Substitutions in a minibinder against a Flavobacteriales lipoprotein

The target is a Flavobacteriales lipoprotein, or possibly one domain of it: MFMKENSLILIFAIFLGLTLNSCDRISENYRKEKEIENYTSPYKGLWTGNYSGNENGTLKIEVFKAGNLEIVRTLNNSQYSETFYGTITDYGAFNSTKSQSSGFTILGNLLSQNNTDPSGTWNKNNEAGTWQLKKQ

The starting design is a 65-residue minibinder: SPEIRRILEEMYRIKERIERALIRMLVELEKGESSPESERMISMIKPILEQVRAQLEILQMMLSQ

Computed backbone of the complex, before any changes:
Amino acid sequence: MFMKENSLILIFAIFLGLTLNSCDRISENYRKEKEIENYTSPYKGLWTGNYSGNENGTLKIEVFKAGNLEIVRTLNNSQYSETFYGTITDYGAFNSTKSQSSGFTILGNLLSQNNTDPSGTWNKNNEAGTWQLKKQ
Amino acid sequence: SPEIRRILEEMYRIKERIERALIRMLVELEKGESSPESERMISMIKPILEQVRAQLEILQMMLSQ
Repeated sequence: MFMKENSLILIFAIFLGLTLNSCDRISENYRKEKEIENYTSPYKGLWTGNYSGNENGTLKIEVFKAGNLEIVRTLNNSQYSETFYGTITDYGAFNSTKSQSSGFTILGNLLSQNNTDPSGTWNKNNEAGTWQLKKQ
Repeated sequence: SPEIRRILEEMYRIKERIERALIRMLVELEKGESSPESERMISMIKPILEQVRAQLEILQMMLSQ
């Protein structure tokens, strides 16, 4: 044997599992396409607020119909600003919010509890802190 | 196995790059004026993004073991 049988078989099975489309997935994809066409995120709108901790600044997040995000971060006492992207789940959780230019990542969700403004955490390299946002 | 883990990590990085590009494309289309052409592009990109996100979830689960 040129290669270990278990390693080759396992690598092949992983590729097949990650890359194959099945009849069940085709059916599921059709149903998902119809759901996507009719979907509007409950969090759609403009959210503004602040972040603080090892660094302080402002956040502006626009949530679009499908739950995609445009995030603008502005550093306090500076002209520095960046725009980056992410998504929000149906349950209001941030996903894929890491900035490619700075590594700034927003974590948590936009769920309100008892009419309090949502809050969560952020990190950037070894820096971290909290954010608070309000829907405008 | 270390070989399998390395392959999974590279696949994760590639798909993460694709996910970020797709999200940006959708945001730019949604910011622009709605048209039949932009709506068709959104309808085409959304299922691809969902497949990429599903694949990233599977990769994350496999890498956490």

The binder's first helix lies across target strands carrying Phe64, Asn68, Glu70, Tyr85 and Thr87, while its second reaches Ile36 on a target helix. All structures and outcomes here are computed, and none has been tested by experiment. Each design is compared with the parent sequence, meaning the best so far. Residues belong to the binder unless marked as the target's.

Problem: What follows from Met11→Phe and Ile23→Ser, both in the first helix?

Solution: The pair is predicted to be damaging. Met11 has no steady target contact, but Ile23 rests on the target's Tyr85, Gly86 and Thr87, which small, polar serine would probably cover poorly. The variant cannot be placed reliably.

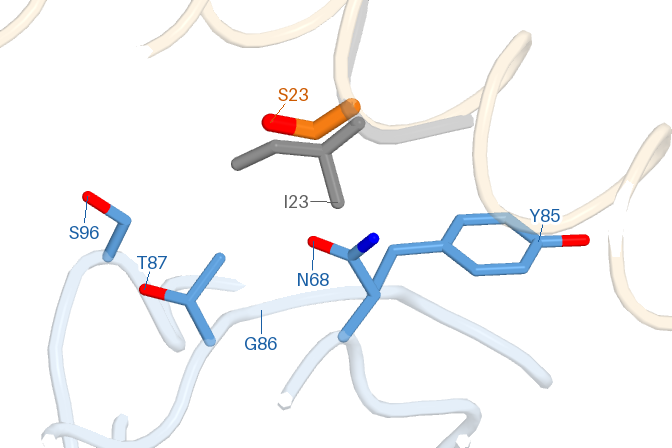
Ile23→Ser near target Tyr85, Gly86 and Thr87, with the old side chain gray, the new one orange and target residues blue. Here and below, any dashes link polar atoms that lie close in one sampled model; only those that persist from model to model count as bonds in the text.

Problem: How does the second helix respond to Glu39→Ile and Lys46→Arg?

Solution: Predicted affinity is much higher, and this design becomes the parent sequence. Glu39 had no steady contact, whereas Ile39 meets the target's Glu33, Ile36 and Glu37, plausibly replacing a repellent charge with nonpolar surface. Arg46 still touches target Ile36, without Lys46's closeness to the like-charged target Lys65. The binder also shifts, letting Glu30 hydrogen-bond to target Asn68 and the backbone of target Ala66. Neither substitution can be credited alone.

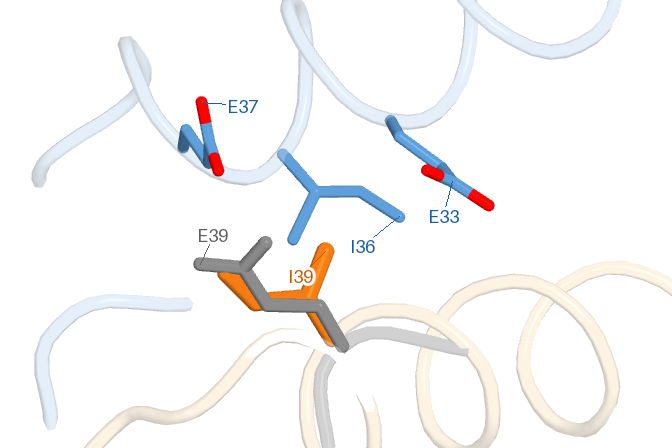
Glu39→Ile beside target Glu33, Ile36 and Glu37.

Problem: What happens with a tryptophan in each helix, Glu30→Trp and Arg46→Trp?

Solution: They are predicted to destabilize the complex severely. Glu30 hydrogen-bonds to the target's Asn68 and the backbone of its Lys65 and Ala66, which tryptophan is unlikely to reproduce. Arg46's fit against target Ile36 may suffer too. No dependable binding mode emerges.

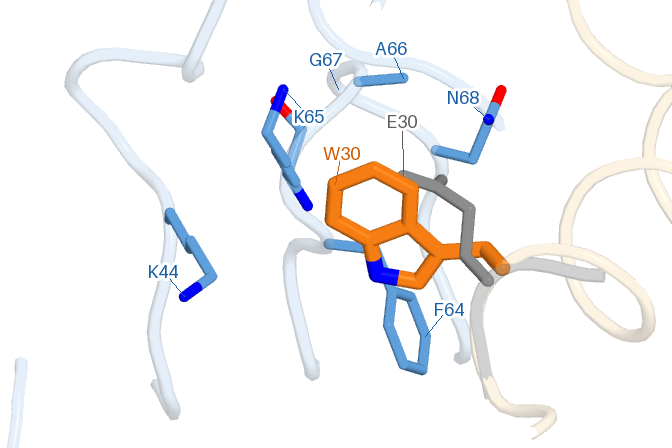
Glu30→Trp near target Phe64, Lys65, Ala66 and Asn68.

Problem: How do Val27→Trp, Glu30→Ser and Arg53→Ser fare?

Solution: The combination is computed to be highly unfavorable. Val27 nestles among the target's Phe64, Asn68 and Tyr85, where tryptophan may not fit. The serines are probably too short for the hydrogen bonds of Glu30, or those of Arg53 to target Thr87 and Ser96. The binder's position becomes uncertain.

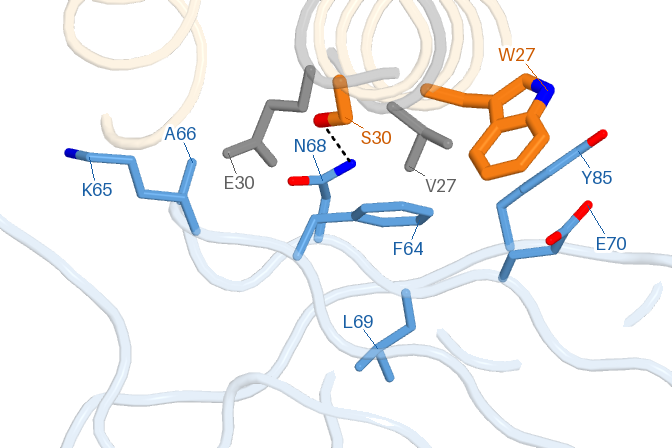
Glu30→Ser and Val27→Trp with target Phe64, Asn68 and Tyr85.

Problem: What comes of Arg20→Glu, Ile23→Ser and Val27→Met, along the first helix?

Solution: By the model, this design is far less likely to bind. Arg20 touches target Gln100, while Ile23 and Val27 cover target Tyr85. Exchanging these branched side chains for serine and flexible methionine may loosen that patch, though there is no trustworthy structure to check.

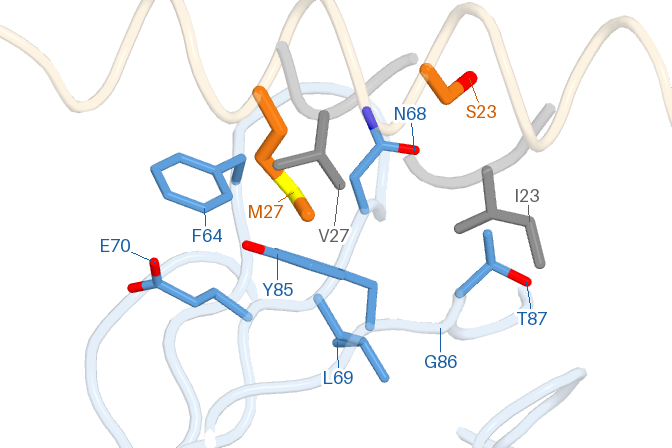
Val27→Met and Ile23→Ser near target Phe64, Tyr85 and Thr87.

Problem: What is the effect of Glu30→Phe with Arg53→Leu?

Solution: Predicted affinity falls sharply. Phenylalanine might seem a good partner for the target's Phe64, but neither new side chain can form the hydrogen bonds that Glu30 and Arg53 supply. The model finds no convincing arrangement.

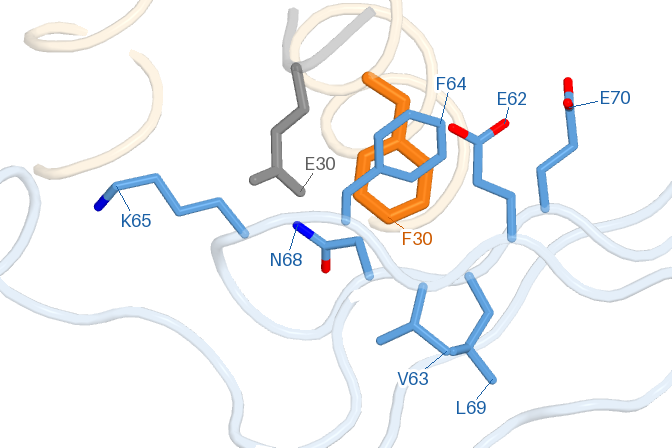
Glu30→Phe near target Phe64, Lys65 and Asn68.

Problem: How does the binder take Arg17→Pro, Ile23→Leu and Arg53→Leu?

Solution: The set is predicted to be very damaging. Arg17 only grazes target Gln100, but proline can disrupt a helix. Leucine also reshapes position 23 and removes the polar group at 53, both beside target Thr87. With the complex unresolved, the causes cannot be separated.

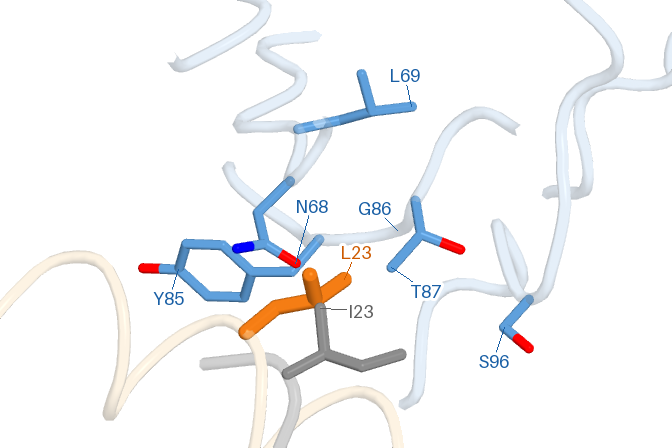
Ile23→Leu beside target Tyr85, Gly86 and Thr87.

Problem: What do Leu26→Ile, Glu30→Arg, Arg40→His and Arg53→Tyr do together?

Solution: They are computed to be strongly unfavorable. Leu26 touches target Asn68, Arg40 brushes target Glu33, and Arg53 bonds to target Thr87. The variant has no credible placement, but one suspect is Arg30, a hydrogen-bond donor where the target's backbone appears to want an acceptor.

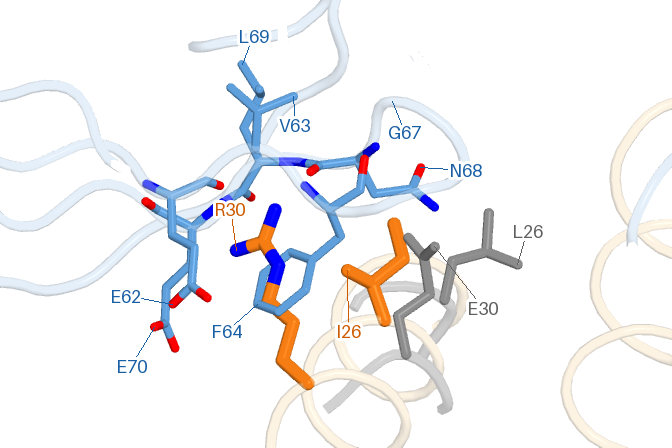
Glu30→Arg and Leu26→Ile near target Phe64 and Asn68.

Problem: What results from Arg17→Lys, Arg20→Thr, Lys31→Thr and Arg46→Met?

Solution: This design is much less likely to bind, by the model. Lys31 lies against the target's Phe64 and forms a salt bridge with its Glu70, which short, neutral threonine cannot do. The arginines near target Gln100 and Ile36 also change, and the docking is too uncertain to apportion blame.

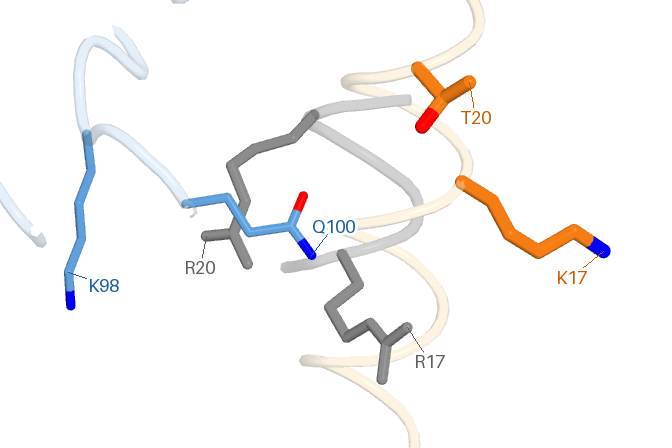
Arg20→Thr and Arg17→Lys near target Lys98 and Gln100.

Problem: How do Glu19→Phe, Arg20→Ser, Ile23→Leu and Glu30→Ile affect the complex?

Solution: They are predicted to destabilize it greatly. Nonpolar side chains cannot keep Glu19's hydrogen bond to target Ser96 or Glu30's bonds around target Ala66. Contacts with target Gln100 and Tyr85 may be disturbed too, and no clear binding geometry is found.

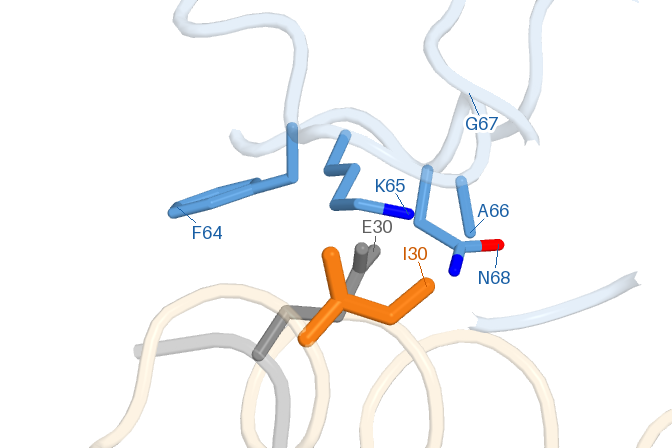
Glu30→Ile near target Lys65, Ala66 and Asn68.

Problem: What changes with Lys31→His and Arg46→Tyr, one in each helix?

Solution: Predicted affinity is much lower. His31 still touches the target's Phe64, but the salt bridge to its Glu70 is gone. Tyr46 leaves target Ile36 and only skims target Lys32. New contacts from Glu30 to target Asn68 and Ser43 to target Lys32 apparently do not compensate.

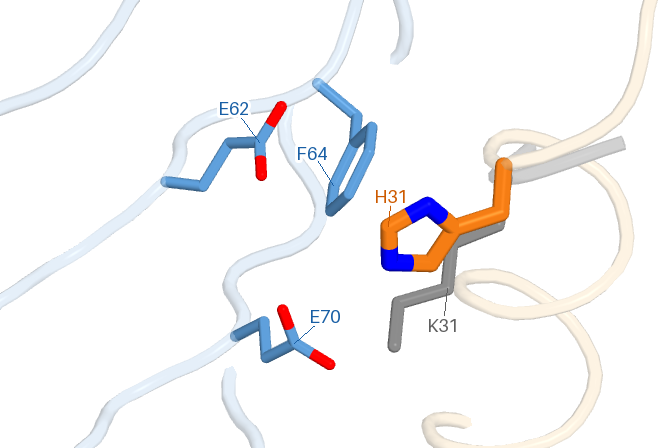
Lys31→His with target Phe64 and Glu70.

Problem: What is the outcome of Arg20→Thr, Ser43→Val and Arg53→Trp?

Solution: The trio is predicted to be advantageous and is carried forward. Ser43 scarcely reached the target helix, whereas nonpolar Val43 sits against its Lys32, Glu33 and Ile36, a plausible source of the gain, although Ile39 loses touch with that Ile36. Trp53 rests on target Thr87, no longer hydrogen-bonding to it, and keeps the bond to target Ser96. Thr20 still meets target Gln100.

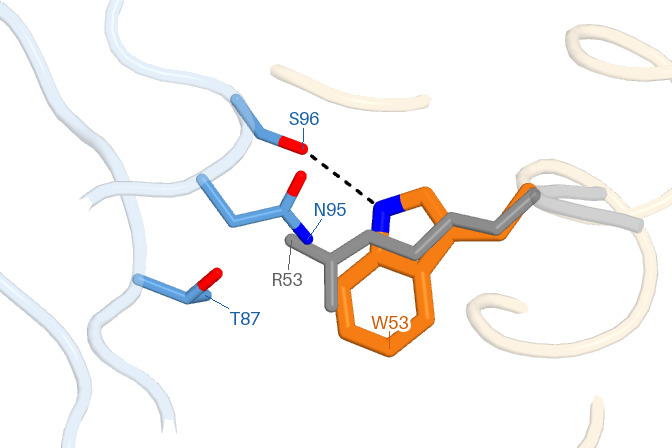
Arg53→Trp beside target Thr87 and Ser96.

Problem: What do Arg17→Gln and Arg24→Lys do in the first helix?

Solution: They are predicted to be tolerated, with essentially no change, so the parent sequence stays. Gln17 grazes target Gln100 and Lys24 leans on target Tyr85, as the arginines did. Neither contact seems to need arginine specifically.

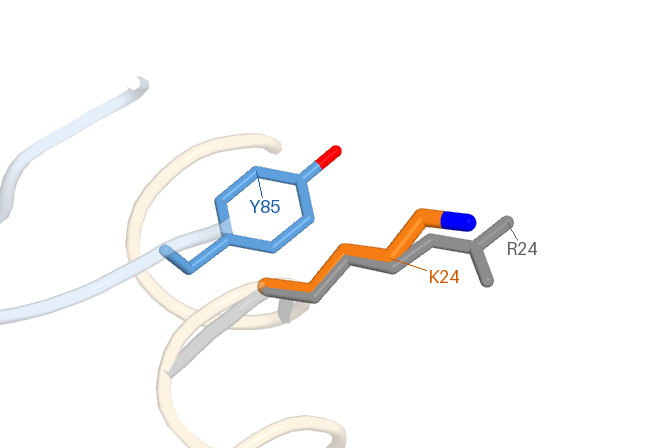
Arg24→Lys beside target Tyr85.

Problem: How does a design with Glu30→Lys, Lys31→Ala, Ile39→Tyr and Ile42→Leu compare?

Solution: It is computed to be far less favorable. Lys30 cannot accept hydrogen bonds, and Ala31 cannot pair with target Glu70. Ile39, against target Glu33 and Glu37, and Ile42, against target Ile36, change shape as well. The model cannot settle on a complex.

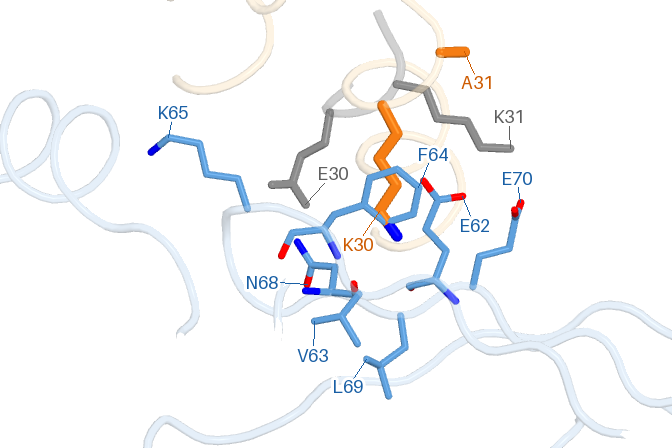
Glu30→Lys and Lys31→Ala near target Phe64, Asn68 and Glu70.

Problem: What follows from Glu16→Ser, Lys31→Glu, Arg40→Met and Val43→Ile?

Solution: Predicted affinity drops steeply. The substitutions remove the charges that pair Glu16 with target Lys98 and Lys31 with target Glu70, and Glu31 may repel the latter. Without a reliable structure, the effects of Met40 and the larger Ile43 near target Glu33 are unclear.

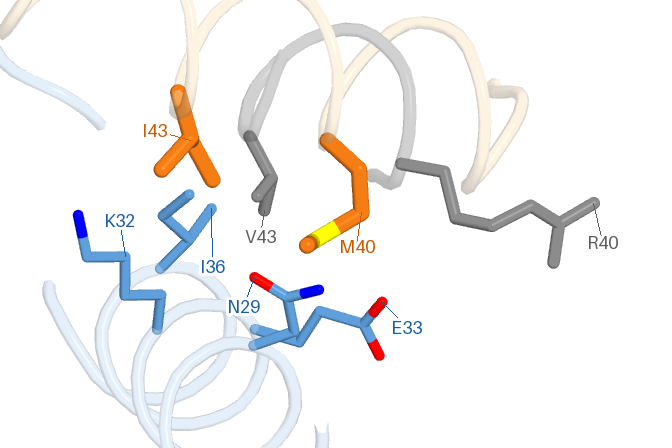
Val43→Ile and Arg40→Met near target Lys32, Glu33 and Ile36.

Problem: What about Ile4→Glu, Met25→Lys and Leu26→Met in the first helix, with Ser34→Glu in the loop?

Solution: These are predicted to stabilize the complex, giving a new parent sequence. Unlike Ser34, Glu34 reaches the target, forming a salt bridge with its Lys65 despite lying near its like-charged Glu37. Met26 keeps the contact with target Asn68, and positions 4 and 25 still make no steady contact. Glu16 and Glu19 trade their polar bonds for simple contact with target Lys98 and Thr97, and Thr20 moves from target Gln100 to Tyr85. The new bridge may help, but it is not tested alone.

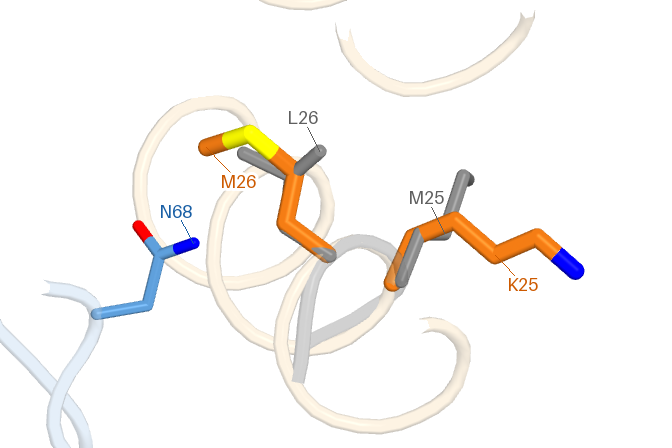
Leu26→Met and Met25→Lys, shown with target Asn68.

Problem: What is the effect of Thr20→Ile, Glu30→Asn and Ile42→Leu?

Solution: They are predicted to be severely damaging. Asn30 keeps the hydrogen bond to target Asn68 but loses those to the backbone of target Lys65 and Ala66, perhaps because it is shorter and uncharged. Ile20 exchanges target Tyr85 for Gln100, while Leu42 still touches target Ile36. Contacts with target Glu70, Thr97 and Lys98 from Val27, Glu19 and Glu16, respectively, also vanish.

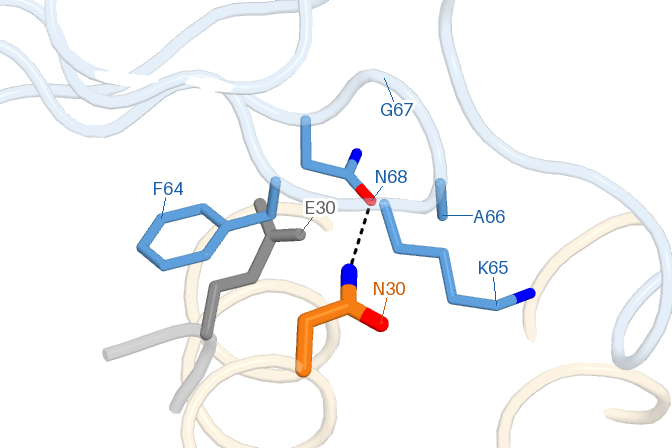
Glu30→Asn with target Lys65, Ala66 and Asn68.

Problem: How do Ile23→Thr and Lys31→Gln fare in the first helix?

Solution: By the model, binding becomes far less likely. Threonine keeps isoleucine's branching but offers less nonpolar surface to target Tyr85, and glutamine lacks the charge to pair with target Glu70. The variant's placement is again doubtful.

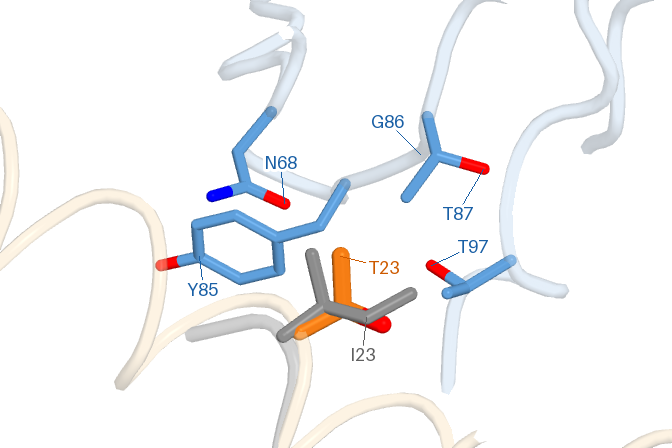
Ile23→Thr near target Tyr85, Gly86 and Thr87.

The best design overall, predicted to bind far better than the start and with a confidently modelled interface, is: SPEERRILEEMYRIKERIETALIRKMVELEKGEESPESIRMIVMIRPILEQVWAQLEILQMMLSQ

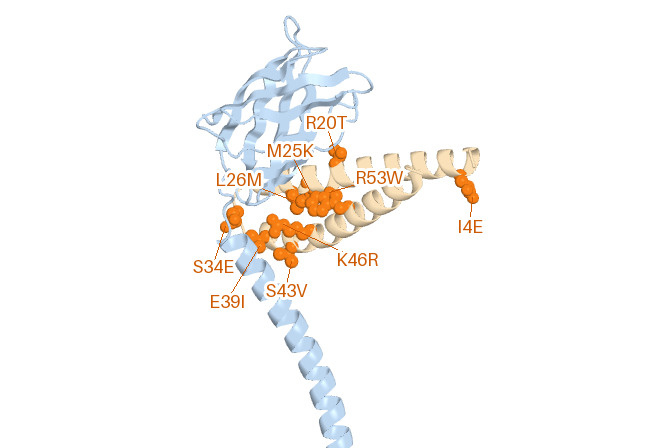
The final complex, with the target pale blue, the binder pale orange and side chains that differ from the start as orange spheres.

Against the target's strands and adjoining loop, the predictions favor branched nonpolar Ile23 and Val27 around target Tyr85, Glu30 accepting hydrogen bonds from target Asn68 and the backbone of target Lys65 and Ala66, and positive Lys31 beside target Glu70. Against the target helix around Ile36, they favor nonpolar Ile39, Ile42 and Val43, together with Arg46. Glu34 near target Lys65 and Trp53 on target Thr87 also belong to the favored design, while positions 17 and 24 accept similar polar side chains.

The predictions argue against replacing Ile23, Val27, Glu30 or Lys31, even with close relatives, and against aromatic rings at position 46. Because substitutions are always made in groups, each of these single-position preferences remains an inference.